# Antibody replacements against a Vibrionales universal stress protein

Target sequence: MKYKHILVALDLSKESYILIDRAVSIAELTNAKVSFIHVDGTHGEIYPELVDIKSEPERKPLNEPSNTWLAEFQQYTDFPIESFWVGTGDLSNKVSMVVAENGIELIVCGHHHDFLSNIISYSRPLIQHSPIDILVVPLTS

Starting antibody Fv, numbered sequentially along each chain: VH: QITLKESGPTLVKPTQTLTLTCTFSGFSTPIEDIDASWIRQPPGKALEWLASIYSYDLKLYNPSLKSRLTVTKDTSKNQVVLTMTNMDPVDTATYYCARIISQSFAYWGQGTLVTVSS VL: DIQMTQSPSSLSTSVGDRVTITCRASQDPFKRLAWYQQKPGKAPKLLIYDISKLQSGVASRFSGSGSGTDFTFTISSLQPEDVATYFCQQSGPFTDTFGQGTKLEIK

Predicted structure:
């Protein structure tokens, strides 16, 4: 299957750079677009929408330390990033919205137990109606 | 018992390339899955982070030194290798390797003093 | 890039005293802050990670606290073997940065 658009689910850690590298490698081979998503779940859902900080770079959707990490992720790769969605609340819920609205065909993520369980449950209906692949990169730390 | 040991030359001349090797012993985790760093300490001065190597060959370098540094893993020898080009007397320091666990340097080698002089 | 400022640069106090060392980060480390002990001629030893978590095998008289950009390392009752230099460290988004160190001596 050729991918047209790949989504990378990032958390605020150095291990997220591994996810970016993997997605870019796949995107280079398949001529896919790459987008990022980060969802801050530490305080529940503070606002319901996703902010695309690529298209609205003046927006600071999280606290200053978190926004510094988001900027580093954007600057890490020379590969063009289509969108960088940032939200609050539940990661799997927000990922499902982005997948449905943007034609995402591959999700690249780490092994987060709650996320993987939830996104697999949400993905079963999507897999039956439109294909979505999930690449889980086992991070060691 | 987990140990890290730095090895390499203790004296280099200015402009030469330094190669240091960190050998990991007594661990149950394969070297491929060990996250490691090189850190140096000039005599009487603060520690300075040089480079880190993570799983899946992710490498991060101190930006002020990036053009001079290469870090690699040699999985056949259970080693992490640092190469630093164009050595200068200001690079005289004790060089440490360390294992990263949870974003901290949990295990350290005992260090090797490298002197750069004519 | 993140800068770490440690104070005091040196401290001389008595056995049994409470010791407090502070570290200020130029940016919030997002809980990725650690404290190390280094005795003369030895490698650093990790004492505290994630601001306040005690490393396995480290004496309970050592503790860490703080939030935002201001962090504190405490020895509740100084022992003779605690003579060392102490460093804070932050794992930033890209780099790792150390404080300049605090030399602790006993009067």
């Amino acid at each position: 299957m050729k991918y047209k658009h790949i989504l990378v689910a990032l958390d605020l850690s150095k291990e997220s750079y591994i996810l970016i590298d993997r997605a870019v490698s796949i995107a280079e081979l398949t001529n896919a677009k790459v987008s990022f998503i980060h969802v801050d779940g530490t305080h529940g859902e503070i606002y319901p929408e996703l902010v695309d900080i690529k298209s609205e770079p003046e927006r600071k959707p999280l606290n200053e330390p978190s926004n510094t990490w988001l900027a580093e992720f954007q600057q890490y790769t020379d590969f063009p990033i289509e969108s960088f969605w940032v939200g609050t609340g539940d990661l799997s819920n927000k990922v499902s919205m982005v997948v449905a609205e943007n034609g995402i065909e591959l999700i690249v993520c780490g092994h987060h137990h709650d996320f993987l369980s939830n996104i697999i449950s949400y993905s079963r209906p999507l897999i039956q109606h439109s294909p979505i692949d999930i690449l889980v990169v086992p991070l060691t730390s | 018992q987990i140990t890290l040991k730095e090895s390499g030359p203790t004296l280099v001349k200015p402009t030469q390339t330094l190669t240091l090797t960190c050998t990991f012993s007594g661990f149950s985790t394969p070297i491929e899955d060990i996250d490691a760093s090189w850190i140096r300490q000039p005599p009487g001065k603060a520690l300075e982070w040089l480079a880190s190597i993570y799983s899946y060959d992710l490498k991060l370098y101190n930006p002020s030194l990036k053009s001079r540094l290469t870090v690699t893993k040699d999985t056949s020898k259970n080693q992490v290798v640092l190469t630093m080009t164009n050595m200068d007397p200001v690079d005289t320091a004790t060089y440490y390797c360390a294992r990263i666990i949870s974003q901290s340097f949990a295990y350290w080698g005992q260090g090797t003093l490298v002197t750069v002089s004519s | 890039d993140i800068q770490m400022t440690q104070s005091p640069s040196s401290l001389s106090t008595s056995v049994g005293d409470r010791v407090t060392i502070t570290c200020r980060a130029s940016q919030d480390p997002f809980k990725r802050l650690a404290w190390y002990q280094q005795k003369p001629g030895k490698a650093p030893k990790l004492l505290i990670y994630d601001i306040s978590k005690l490393q396995s095998g480290v004496a309970s008289r050592f503790s860490g606290s703080g939030s935002g950009t201001d962090f504190t390392f405490t020895i509740s009752s100084l022992q003779p073997e605690d003579v060392a230099t102490y460093f804070c460290q932050q794992s930033g988004p890209f780099t790792d940065t150390f404080g300049q160190g605090t030399k602790l001596e006993i009067k």

Nothing here is measured in a lab: every structure and every effect is a computed prediction.

## Design 1

Q: What does heavy-chain D35N, in CDR-H1, do to the starting design?

A: It brings a large predicted gain and becomes the current lead. Heavy-chain Asp35 sits close to target Glu15, putting like charges together. Asparagine has a similar shape without the charge and hydrogen-bonds to target Thr140, so it probably trades a repulsion for an attraction.

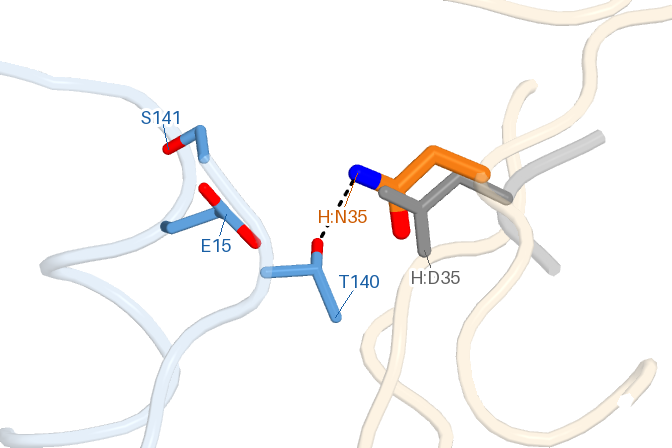
Heavy-chain D35N, with the old side chain gray, the new one orange, and target Glu15, Thr140 and Ser141 blue. In every panel, a dashed line is a polar contact in that particular model; the description keeps to bonds found in a majority of the models.

## Design 2

Q: How does the current lead respond to heavy-chain Y56M + light-chain P93D?

A: The calculation strongly disfavors the pair, so it is dropped. In the lead, heavy-chain Tyr56 rests against target Ile18, Val137 and Pro138 and hydrogen-bonds to the Pro138 backbone. Light-chain Pro93 touches target Trp69 and Glu72, while its backbone bonds to target Tyr17. The variant cannot be placed reliably. Losing either ring could be costly, as could bringing an acid near target Glu72.

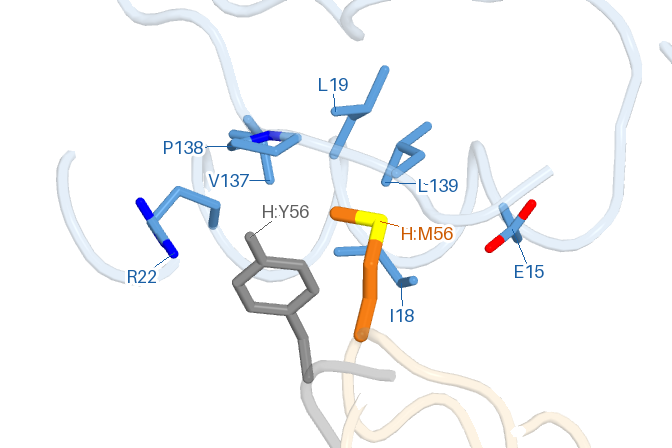
Heavy-chain Y56M laid onto the lead's pose, near target Ile18, Arg22, Val137 and Pro138.

## Design 3

Q: What follows from heavy-chain L58H, in CDR-H2?

A: The predicted effect is strongly negative, and the lead stands. Heavy-chain Leu58 lies against target Tyr17 and Ile18, whereas the histidine variant has no dependable binding position. A rigid, polar ring probably suits this greasy patch poorly.

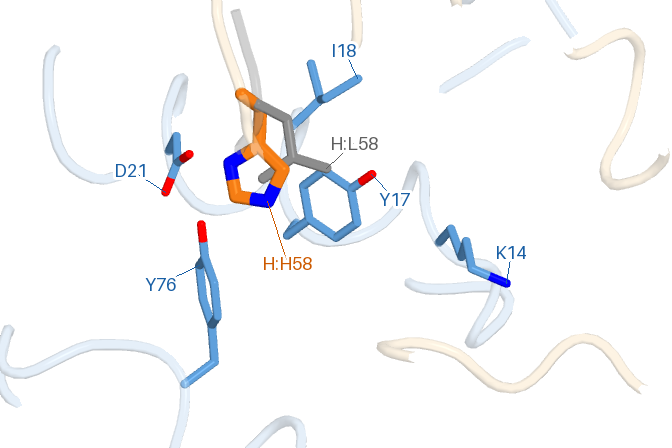
Heavy-chain L58H beside target Tyr17, Ile18 and Asp21.

## Design 4

Q: What about heavy-chain L58M + light-chain F94R?

A: This pair is predicted to stabilize the complex, and both replacements carry forward. Heavy-chain Met58, flexible and nonpolar, keeps leucine's contacts with target Tyr17 and Ile18. In CDR-L3, light-chain Phe94 touches target Tyr17, while arginine also reaches target Tyr76 and forms a salt bridge with target Glu72. That wider reach may explain the gain, though neither replacement is tested alone.

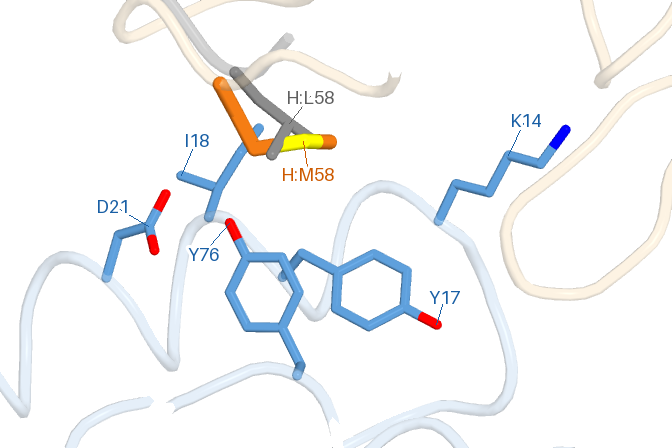
Heavy-chain L58M beside target Tyr17 and Ile18.

## Design 5

Q: How does light-chain R32F + S91E fare?

A: Predicted affinity is essentially unchanged, so neither is kept. Light-chain Phe32 still touches target Trp69 but lacks arginine's hydrogen bond to the target Leu12 backbone. Light-chain Glu91 turns serine's hydrogen bond with target Lys14 into a salt bridge, while light-chain Gly92 loses its backbone bond to that lysine. The gains and losses may cancel.

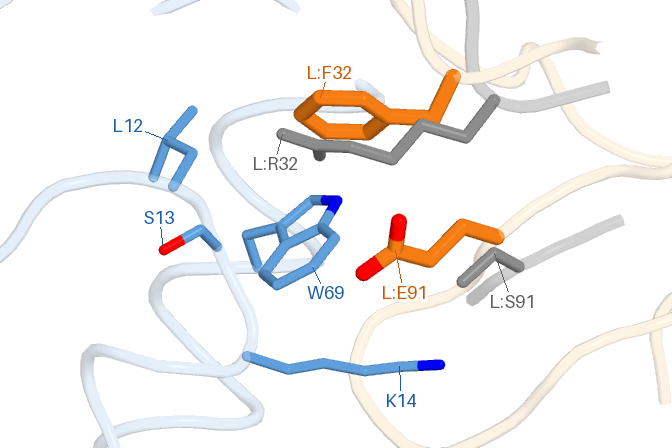
Light-chain R32F + S91E with target Leu12, Ser13, Lys14 and Trp69.

## Design 6

Q: What is the effect of light-chain F30Y + R94L?

A: The calculation finds little difference, and the lead stays. Light-chain Tyr30 covers target Leu12 and Pro65 just as phenylalanine does. Light-chain Leu94 still touches target Glu72 but gives up the salt bridge and the contacts with target Tyr17 and Tyr76. This suggests that the bridge is dispensable, unless the other replacement compensates.

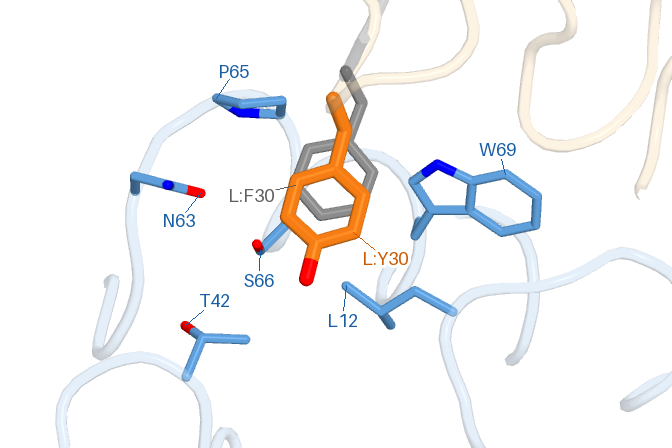
Light-chain F30Y near target Leu12, Pro65 and Trp69.

## Design 7

Q: What happens with heavy-chain S55I + M58L?

A: The predicted effect is neutral, and the pair is set aside. Heavy-chain Ser55 only grazes the target, whereas isoleucine settles against target Ile18, Leu139 and Thr140. Heavy-chain Leu58 keeps methionine's partners. However, heavy-chain Tyr54, Tyr56 and Leu60 lose touch with target Glu15, Pro138 and Tyr17, respectively, perhaps offsetting the added packing.

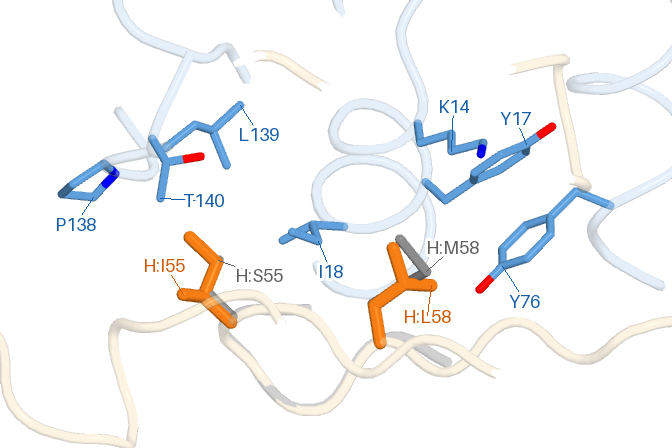
Heavy-chain S55I + M58L with target Tyr17, Ile18, Leu139 and Thr140.

## Design 8

Q: And what does heavy-chain S55I do alone?

A: Affinity is expected to stay about level, so serine remains. Isoleucine again meets target Ile18, Leu139 and Thr140, and heavy-chain Tyr56 again parts from target Pro138. Comparison with design 7 suggests that leucine and methionine serve about equally at heavy-chain position 58.

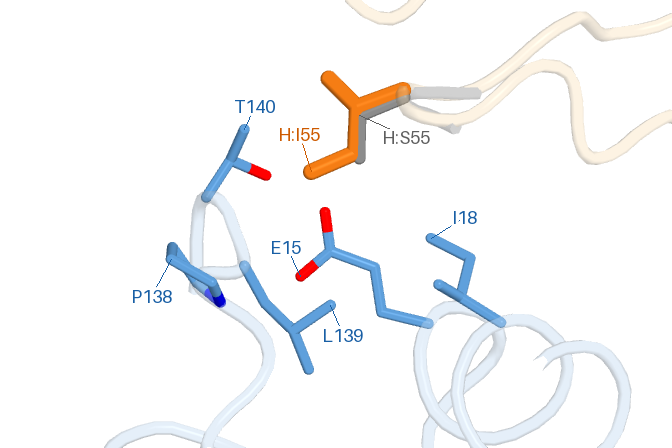
Heavy-chain S55I near target Ile18, Pro138, Leu139 and Thr140.

## Design 9

Q: How does light-chain D28V, in CDR-L1, compare with the current lead?

A: There is no clear predicted gain or loss, and it is not adopted. Aspartate and valine both touch target Pro65, so this contact seems not to depend on charge.

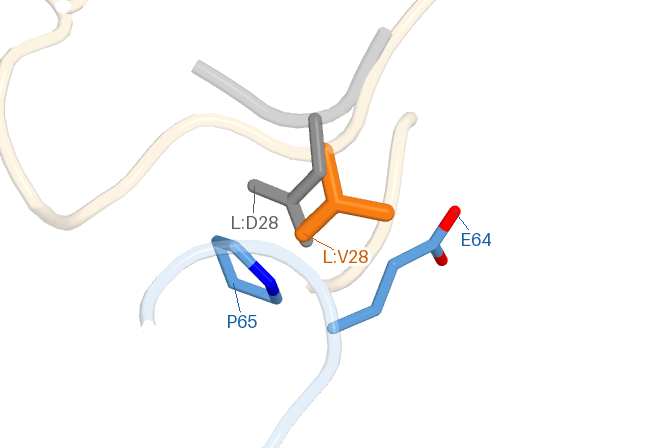
Light-chain D28V beside target Glu64 and Pro65.

## Design 10

Q: What comes of light-chain R32Y + R94W?

A: The pair is expected to enhance affinity, and this design becomes the current lead. Unlike the phenylalanine in design 5, light-chain Tyr32 keeps both of arginine's interactions: contact with target Trp69 and a hydrogen bond to the target Leu12 backbone. Light-chain Trp94 gives up the salt bridge and target Tyr17, but lies against target Glu72 and Tyr76 and bonds through its backbone to target Lys14.

Elsewhere, heavy-chain Tyr56 trades target Pro138 for target Arg22, and heavy-chain Tyr54 gains target Ile18. The broad aromatic rings may seat the antibody better, but the credit belongs to the pair.

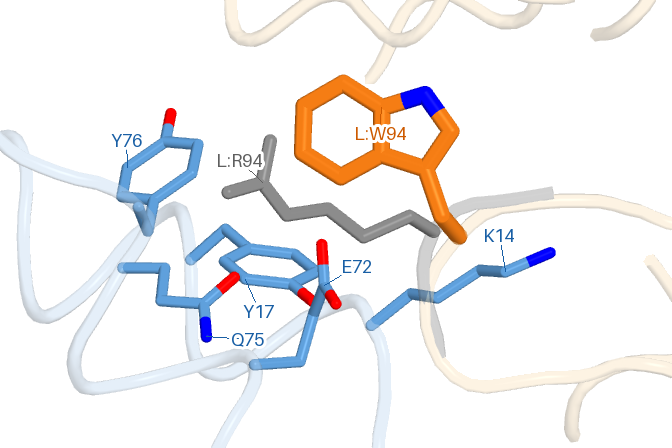
Light-chain R94W with target Lys14, Tyr17, Glu72 and Tyr76.

## Design 11

Q: What does light-chain D96N, in CDR-L3, do?

A: It causes a large predicted loss and is discarded. Light-chain Asp96 forms a salt bridge with target Lys14. Asparagine holds no lasting contact, and the antibody sits differently on the target. The chemical swap matches design 1, but this aspartate faces an opposite charge and probably acts as an anchor.

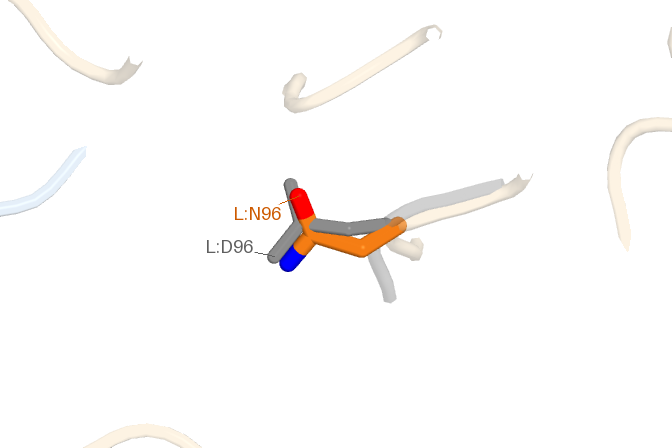
Light-chain D96N, with the old binder laid onto the new pose and no target residue near enough to draw.

## Design 12

Q: How does heavy-chain Y56I turn out?

A: It is predicted to destabilize the complex, so tyrosine stays. Heavy-chain Tyr56 spans target Ile18, Arg22 and Val137, while isoleucine makes no consistent contact. The shorter, branched side chain probably cannot reach across this surface, despite being hydrophobic.

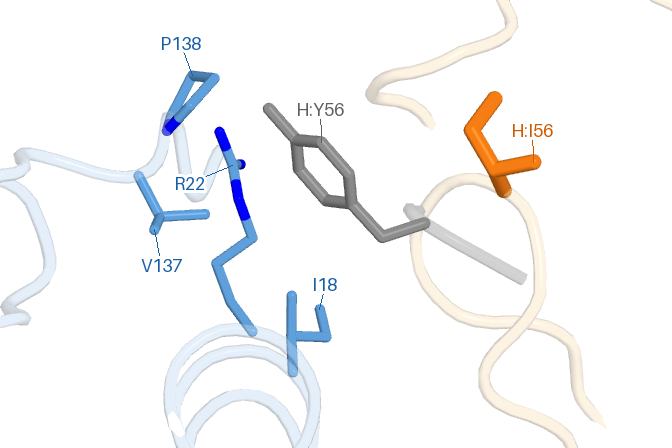
Heavy-chain Y56I with target Ile18, Arg22, Val137 and Pro138.

## Design 13

Q: What results from heavy-chain M58L + Q103F?

A: The pair is expected to reduce affinity sharply and is dropped. In the lead, heavy-chain Met58 touches target Tyr17 and Ile18, while heavy-chain Gln103, in CDR-H3, contacts target Ser13 and Lys14 and hydrogen-bonds to the Lys14 backbone. The variant's placement is too uncertain to show new contacts. Since M58L is tolerated in design 7, suspicion falls on phenylalanine, whose bulky ring cannot make that bond.

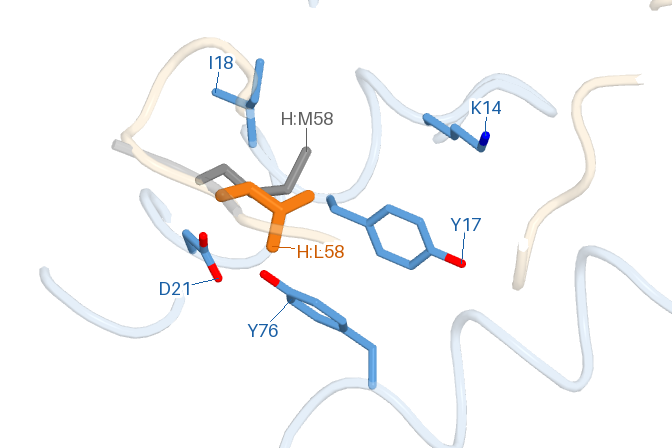
Heavy-chain M58L laid onto the lead's pose, near target Tyr17 and Ile18.

## Design 14

Q: What about heavy-chain L60Q + light-chain P93L?

A: The predicted effect is strongly negative, and the lead holds. Heavy-chain Leu60 ordinarily nestles against target Lys14 and Tyr17. Light-chain Pro93 meets target Thr68, Trp69 and Glu72, with its backbone bonded to target Tyr17. No trustworthy arrangement emerges for the variant. Glutamine may be too polar, or losing proline may loosen CDR-L3, and the two cannot be separated here.

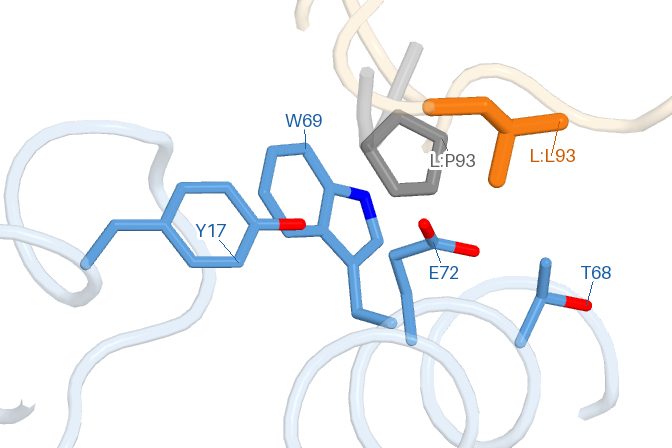
Light-chain P93L laid onto the lead's pose, near target Tyr17, Thr68, Trp69 and Glu72.

## What the predictions favor

Design 10 ranks highest, with a large predicted gain over the start. It carries heavy-chain D35N + L58M and light-chain R32Y + F94W.

Its sequence: VH: QITLKESGPTLVKPTQTLTLTCTFSGFSTPIEDINASWIRQPPGKALEWLASIYSYDMKLYNPSLKSRLTVTKDTSKNQVVLTMTNMDPVDTATYYCARIISQSFAYWGQGTLVTVSS VL: DIQMTQSPSSLSTSVGDRVTITCRASQDPFKYLAWYQQKPGKAPKLLIYDISKLQSGVASRFSGSGSGTDFTFTISSLQPEDVATYFCQQSGPWTDTFGQGTKLEIK

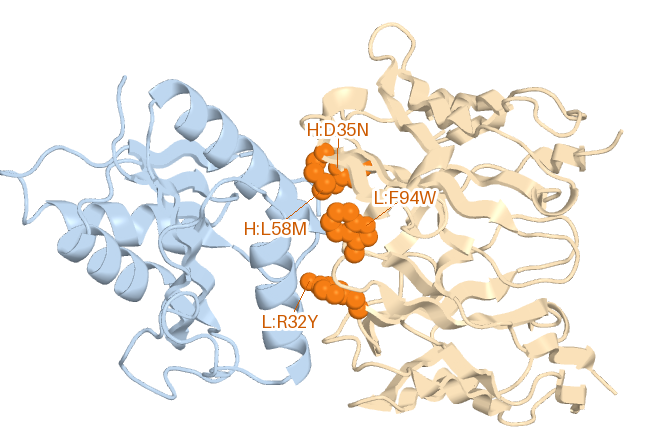
The whole final complex, with the target pale blue, the binder pale orange, and side chains that differ from the start as orange spheres.

The predictions favor matching the target's neighboring charges: an acid at light-chain position 96 for target Lys14, and a neutral amide at heavy-chain position 35 for target Glu15 and Thr140. Around target Tyr17 and Ile18, they favor tyrosine at heavy-chain position 56 and nonpolar methionine or leucine at 58. Light-chain Tyr32 and Trp94 are favored together, against the target helix bearing Trp69, Glu72 and Tyr76.

Heavy-chain Leu60 and Gln103 and light-chain Pro93 appear worth keeping, though that evidence comes from paired replacements. Light-chain position 28 and heavy-chain position 55 accept the replacements tried without predicted benefit. The calculations argue against an acid beside target Glu15, neutralizing the acid that pairs with target Lys14, histidine at heavy-chain position 58, and a smaller side chain in place of heavy-chain Tyr56.